# A minibinder for a Chloroflexota reverse transcriptase-like protein

The target is a reverse transcriptase-like protein from Chloroflexota.

Target sequence: MSPEGRPIIRLLFDGGSRGNPGPGYGTYRVDFPEGNFFYDYLDFDRRMTSNEAEYQTLLTGLDTLLSLLQRTGKDPRDYKLEVLGDSALVLSQVSGAWKARNPRMRRLRDEVRERLSQFGEYELVQVPRSLSVRYLGH

Starting minibinder sequence: MSEKKKPLLEEAKFEFENKKAEVKALGEGAEELIKELEKAFKAFVELVEKNDKVTPAEIDKIVDKLGESENVEELIMAMKQLVQKYQ

Co-folded model of the target and the binder:
Amino acid sequence: MSPEGRPIIRLLFDGGSRGNPGPGYGTYRVDFPEGNFFYDYLDFDRRMTSNEAEYQTLLTGLDTLLSLLQRTGKDPRDYKLEVLGDSALVLSQVSGAWKARNPRMRRLRDEVRERLSQFGEYELVQVPRSLSVRYLGH
Amino acid sequence: MSEKKKPLLEEAKFEFENKKAEVKALGEGAEELIKELEKAFKAFVELVEKNDKVTPAEIDKIVDKLGESENVEELIMAMKQLVQKYQ
């Protein structure tokens, strides 16, 4: 751990649907400070809005990361999590800059916040769509 | 446009796209309702952009309806009534 902060895990997410609404999909990637990483493609195989797919992608990535940390005996409180995505709605609602006025989005926001709260520190970073496409290989 | 209104209008545009997707999911007959919703929302956006007297509270109320309303006809009417108020 550096003298000025926690080691940083980075989670990049990008979700969508084929049509809006339409079959949902997503991709996320987790990079560890040691240089190793994992990613996954998600096919939700159900109809959803693109915003719902963004939320579900992020939530799945968070759950997978937390499960991995638990299985390897690591405490999320020892890490800073940087969450990167191009979804203005998701990042703004999770941060509190926007109200989550839709009940389904509000439930998802609360679930995401709960997972984020397990880390020692977190930061939400909006990235350009072009960077998300390039990094995730879309 | 004021510092308080710009974020609310941006938020409204995202909630509108989500509401439009929800209306599309209703299936047959939704095309006319979507056209009415789009027309009303466009007029609302133009009003907020051009009229300094529209309050943030009035905009916030519309954004609440965009997010929460299950009655699209009431949502359309609320936007039309706000536009009419300032004509």

Every structure and outcome here reflects a computer model's view of the interface, not a laboratory measurement.

## Binder helices 1 and 3 at the target's W98–N102 loop

E11G removes a side chain on binder helix 1 that rests on target W98 and forms a salt bridge with target R101. In the prediction, this variant looks like a worse binder than the starting design. It cannot be placed reliably on the target, probably because glycine gives up both contacts and also loosens the helix.

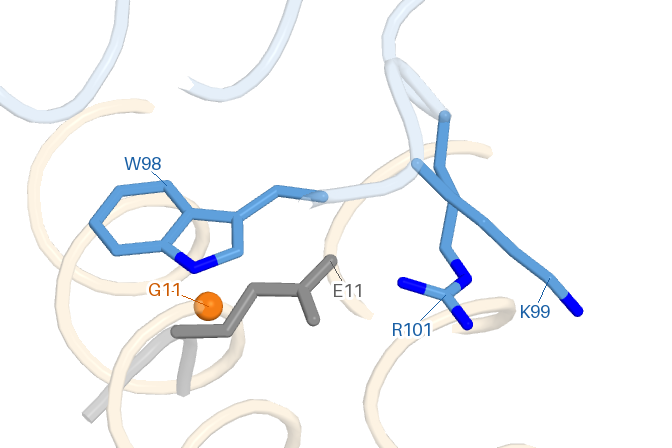
E11G beside target W98, K99 and R101, with the old side chain in gray, the new one in orange and target residues in blue. The close-ups each come from a single predicted structure, whose polar contacts are dashed; a bond that most other predictions lack is treated as absent in the text.

G67W puts a large aromatic ring on helix 3, where the glycine only grazes target R101, N102 and P103. Here the mutation lowers predicted binding relative to the starting design. No dependable bound arrangement emerges, which suggests that the ring does not settle against the loop in this particular sequence context.

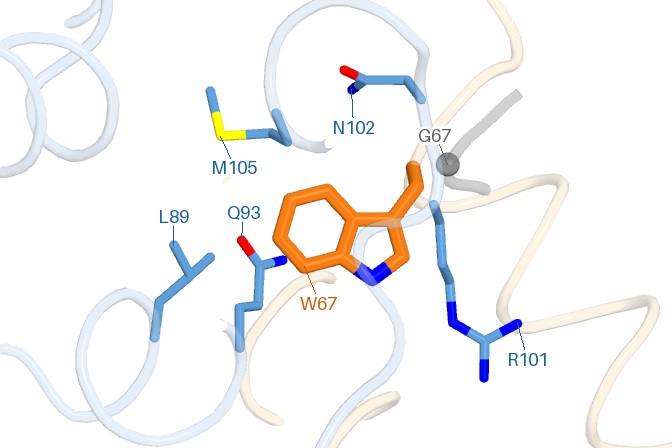
G67W with target L89, Q93, R101, N102 and M105.

E10D/E15P/E17D/E68W changes three glutamates on helix 1 and one on helix 3. Binder E10 lies against target W98, while the others make only faint contact: E15 with target Q93, K99, R101 and N102, E17 with target N20, and E68 with target R101. With these mutations, modelled binding suffers, and the starting design stays. The binder's placement is uncertain. A helix-breaking proline is a plausible cause, but the four effects cannot be separated.

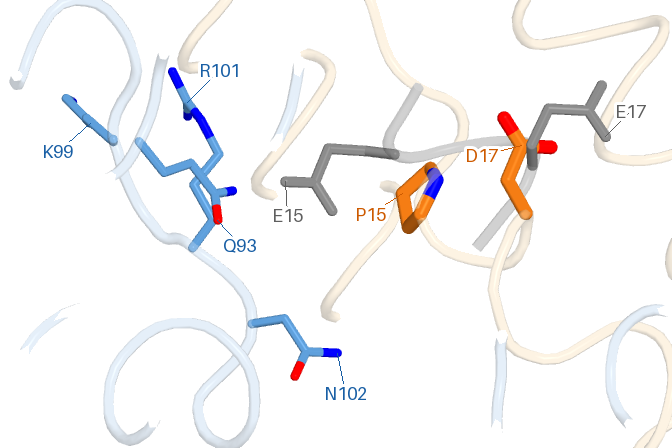
E15P and E17D, overlaid on the earlier design's pose, with target Q93, K99, R101 and N102.

V63A trims a helix 3 side chain that leans on target R101. Under V63A, predicted binding to the target is better, and this variant becomes the best design so far. The alanine still touches R101, while binder D64 gains a salt bridge with target K99 and binder A21 meets target T49. A smaller, helix-friendly residue may let both helices seat more comfortably.

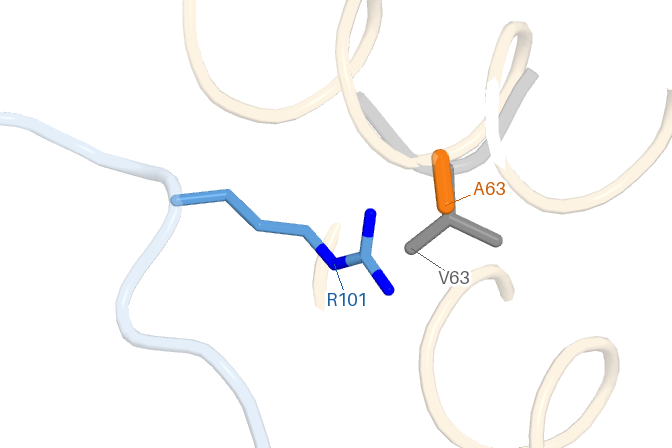
V63A next to target R101.

E11R reverses the charge of the glutamate that lies on target W98 and pairs with target R101. For this variant, computed affinity falls sharply relative to the best design so far. No clear binding mode remains, probably because an arginine repels R101 where the glutamate attracted it.

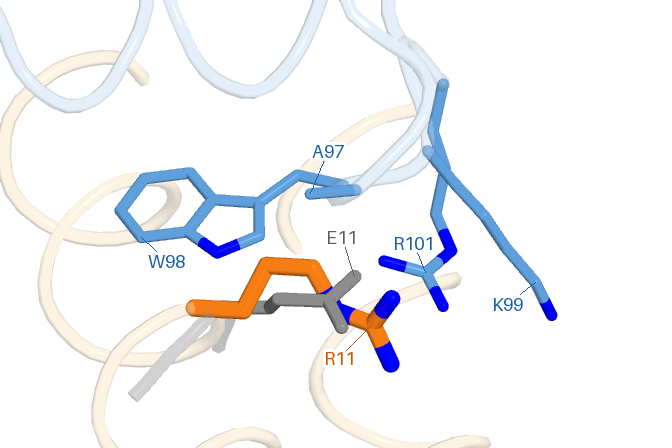
E11R with target A97, W98, K99 and R101.

## Along the face of binder helix 1

F14E replaces an aromatic ring nestled against target A88, L89 and W98 with an acid. Modelling suggests that the binder retains its affinity, and the mutation is not carried forward. The glutamate still reaches L89 and W98 but loses A88, and binder A21 comes off target T49. The glutamate's methylene groups may stand in for part of the ring.

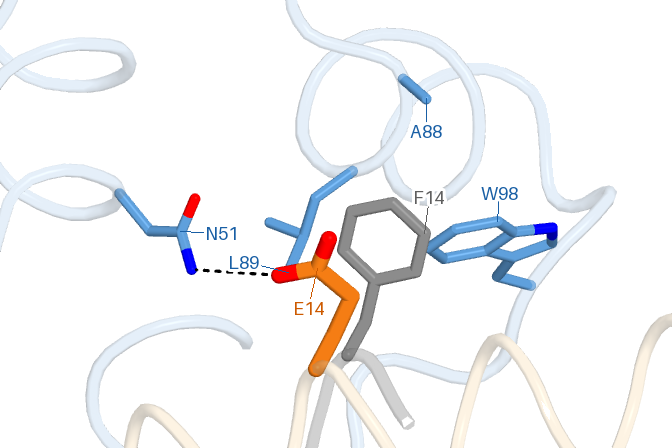
F14E among target N51, A88, L89 and W98.

E11L offers a hydrophobic side chain in place of the glutamate that contacts target W98 and R101. The modelled variant looks like a far worse binder than the best design so far, with no trustworthy position on the target. Leucine could in principle cover a tryptophan but cannot form a salt bridge. Together with the glycine and arginine results, this points to a need for the negative charge.

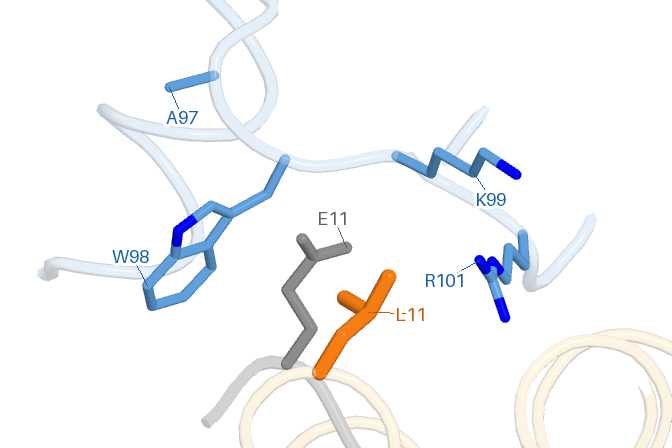
E11L with target A97, W98, K99 and R101.

E22Q turns an acid that hydrogen-bonds to target N102 into a neutral amide of similar size. Here the change greatly lowers expected binding and is dropped. The complex becomes poorly defined. Since glutamine can still make hydrogen bonds, the likelier loss is the charge near target R104, which pairs with binder E22 in the starting design.

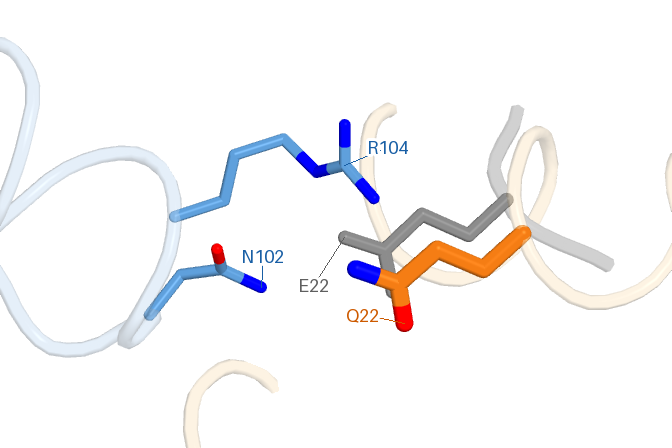
E22Q near target N102 and R104.

K24Q replaces a lysine that rests against target P21. As for predicted binding, it is essentially unaffected, so the lysine stays. The glutamine only brushes target N20 and P21, which suggests that close packing here contributes little.

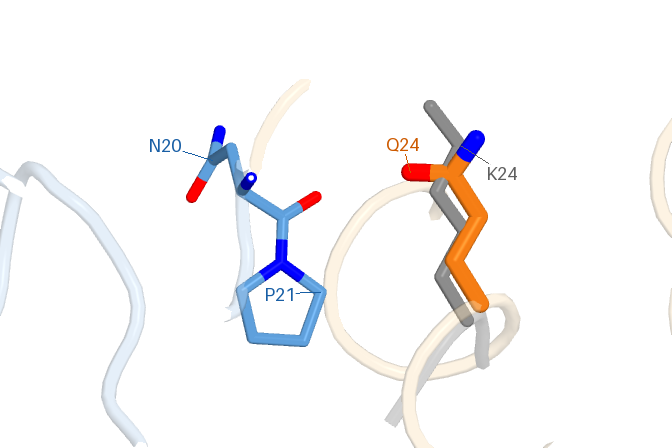
K24Q beside target N20 and P21.

## Around target R101

D64P removes a helix 3 aspartate that forms salt bridges with target K99 and R101. Under D64P, computed binding is much worse than for the best design so far. The binder has no reliable placement, probably because proline both erases the charge pairing and disrupts the helix backbone.

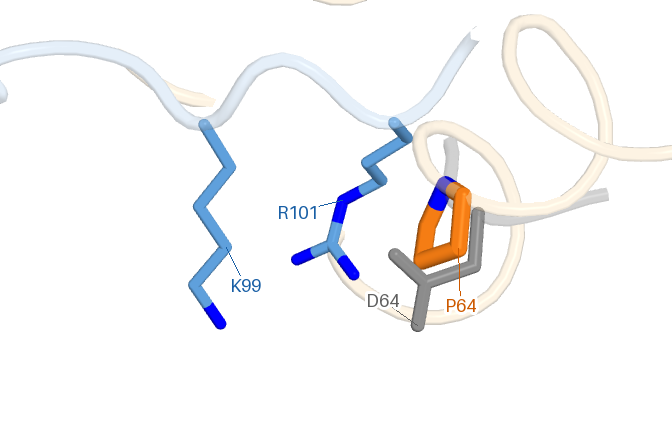
D64P with target K99 and R101.

G67E adds an acid where the glycine lightly touches target R101, N102 and P103. For this variant, predicted affinity falls steeply relative to the best design so far. There is no dependable complex whose contacts could explain the loss, but a nearby arginine is apparently not enough to make an acid welcome.

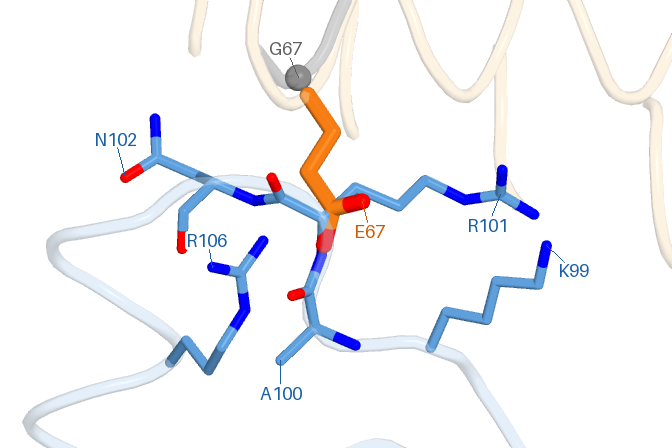
G67E, overlaid on the earlier design's pose, with target K99, A100, R101, N102 and R106.

D60H changes a helix 3 aspartate that has salt bridges with target K99 and R101, plus a backbone hydrogen bond with R101. Modelling suggests that the binder loses much of its affinity, and the mutation is set aside. No convincing bound arrangement remains. The bulkier ring may fit poorly against the loop, so lost charge need not be the explanation.

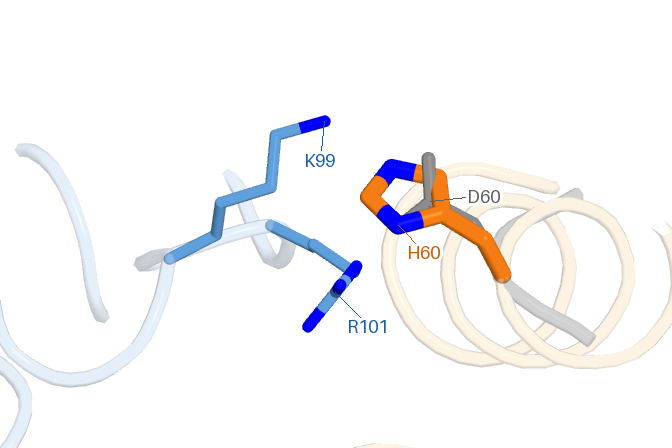
D60H with target K99 and R101.

E15K puts a positive charge on helix 1, where the glutamate now lies against target R101. In the prediction, the variant looks like a much worse binder than the best design so far. Its position on the target is unresolved, plausibly because lysine and arginine repel each other.

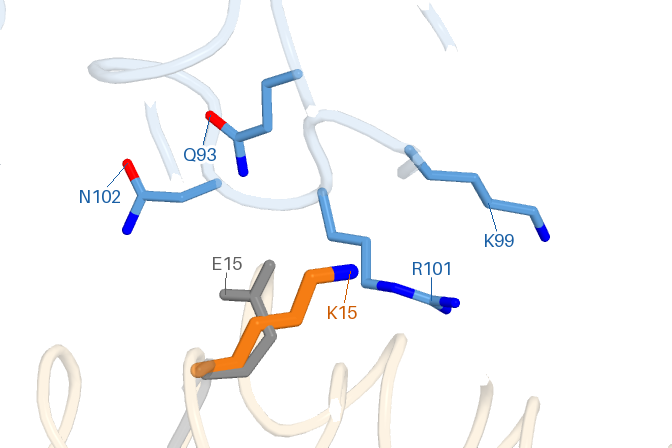
E15K, overlaid on the earlier design's pose, with target Q93, K99, R101 and N102.

E15R exchanges the same glutamate against target R101 for arginine. Here the mutation lowers modelled binding severely, again leaving the complex ill defined. Arginines can sometimes stack on one another, but charge repulsion seems to dominate at this site.

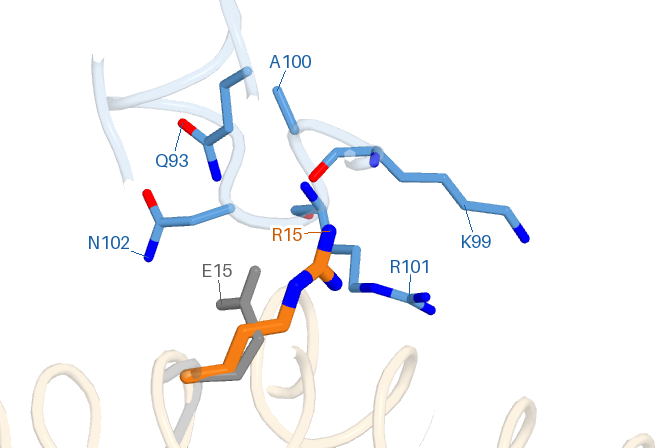
E15R, overlaid on the earlier design's pose, with target Q93, K99, A100, R101 and N102.

E15I gives that contact with target R101 an uncharged, branched side chain. With isoleucine, predicted binding suffers badly, and the V63A variant remains the best design so far. No reliable placement is found. Repulsion cannot account for this loss, so the substitutions at position 15 together suggest that the loop favors the glutamate's carboxylate itself.

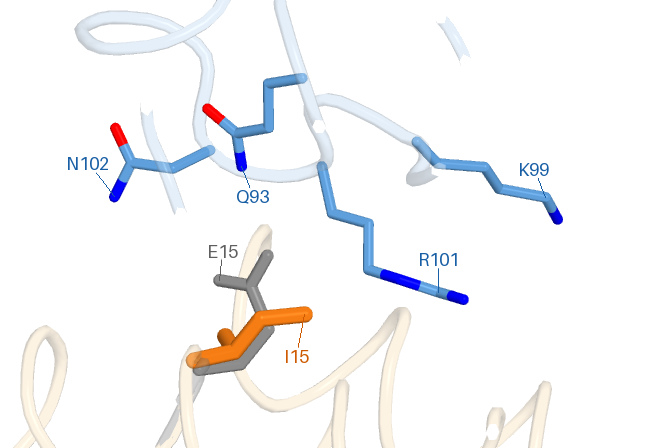
E15I, overlaid on the earlier design's pose, with target Q93, K99, R101 and N102.

## Target N51 and the surrounding loops

N18D converts a helix 1 amide to an acid of nearly the same shape. In the best design so far, the asparagine only skims target T49, N51 and N102. Under N18D, computed binding is better, and the mutation is kept alongside V63A. The aspartate sits against target N51 and hydrogen-bonds to it, perhaps because a carboxylate is a stronger acceptor than an amide.

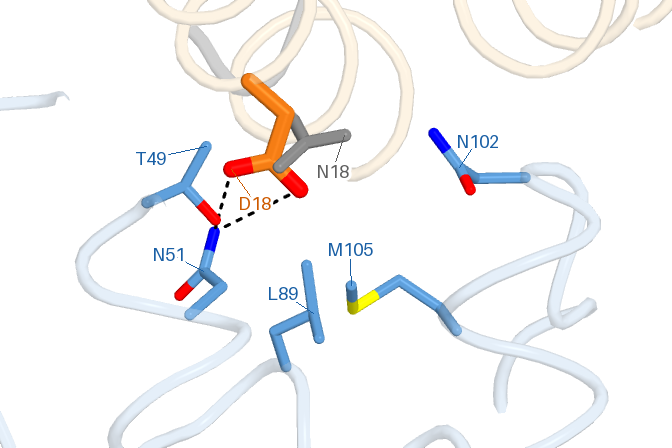
N18D among target T49, N51, L89, N102 and M105.

G67W is now made on the V63A/N18D design, whose glycine still makes only glancing contact with target R101, N102 and P103. For this variant, predicted affinity rises, and it becomes the best design so far. The tryptophan lies against R101 and N102. Binder E15 gains a salt bridge with target R101 and a hydrogen bond to its backbone, while binder D60 loses its backbone hydrogen bond with that residue. The same mutation is unfavorable in the starting design, so V63A, N18D or both may position the binder in a way that accommodates the ring.

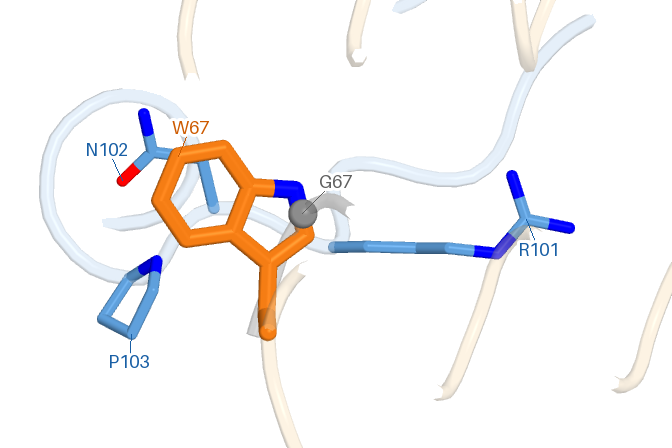
G67W with target R101, N102 and P103.

P7L/E22D/A25E/D60N alters both ends of helix 1 and one site on helix 3. Beforehand, binder P7 has no steady target contact, E22 pairs with target R104, A25 grazes target P21, and D60 pairs with target K99 and R101. Modelling suggests that the binder gains affinity, and all four mutations are carried forward.

Binder L7 brushes target A97 and W98, and D22 keeps the salt bridge with target R104. Binder E25 rests on target P21 and pairs with target R47, while N60 trades the aspartate's salt bridges for a hydrogen bond to target R101. Elsewhere, binder E15 hydrogen-bonds to the backbone of target N102, D18 hydrogen-bonds to target T49, and A21 shifts from target T49 to P21. The new charge pair with R47 may help, but no single mutation can be credited.

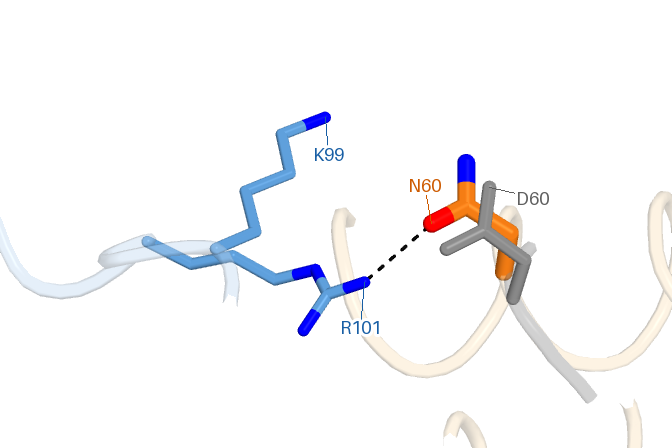
D60N with target K99 and R101.

L8I swaps a helix 1 leucine, in marginal contact with target R101, for its isomer. The modelled variant looks like a better binder than the best design so far, and the mutation is kept. Isoleucine touches R101 just as lightly. Binder E11 gains a hydrogen bond to the backbone of target K99, and binder D64 loses its salt bridge with that lysine. The contacts at position 8 do not explain the gain, though a small shift in helix packing is possible.

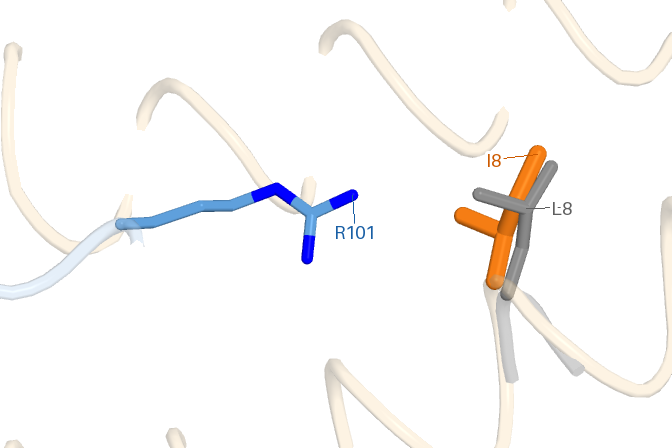
L8I near target R101.

## The whole interface

The best design overall carries P7L/L8I/N18D/E22D/A25E/D60N/V63A/G67W. It is predicted to bind far better than the starting design, and its interface is modelled with confidence.

Final sequence: MSEKKKLILEEAKFEFEDKKADVKELGEGAEELIKELEKAFKAFVELVEKNDKVTPAEINKIADKLWESENVEELIMAMKQLVQKYQ

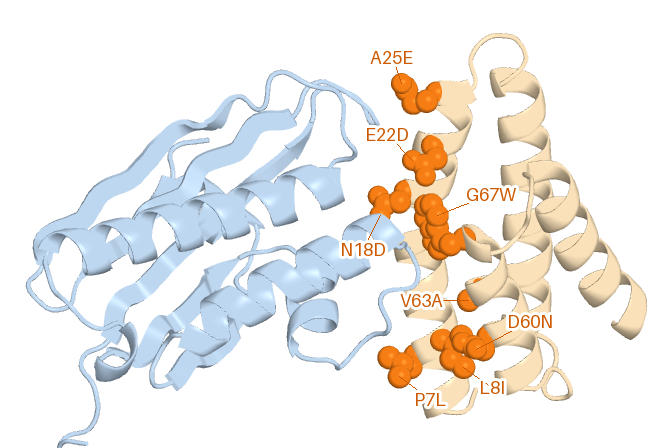
The final complex, with the target in pale blue, the binder in pale orange and side chains that differ from the start as orange spheres.

## What the target wants from a binder

The predictions favor a binder that surrounds target R101 from both helices. Binder E11, E15 and D64 supply the salt bridges, and the two glutamates also hydrogen-bond to the backbone of the target loop. Helix 3 does well with a compact polar residue, aspartate or asparagine, at position 60 and a small alanine at 63. Tryptophan at 67 covers target R101, N102 and P103, but its benefit appears only with V63A/N18D already present.

Along helix 1, the favored design places aspartate at 18 against target T49 and N51 and an acid at 22 against target R104. It also has glutamate at 25 against target R47, although that mutation is never tested alone. Binder E10 and F14 pack against target W98, with F14 also covering target A88 and L89, and binder A21 fits against target N20 and P21. Positions 14 and 24 show some latitude, accepting glutamate and glutamine respectively.

The predictions argue against positive or hydrophobic replacements at binder positions 11 and 15, glycine at 11, a neutral amide at 22, histidine at 60, glutamate at 67, and proline in the middle of either contacting helix.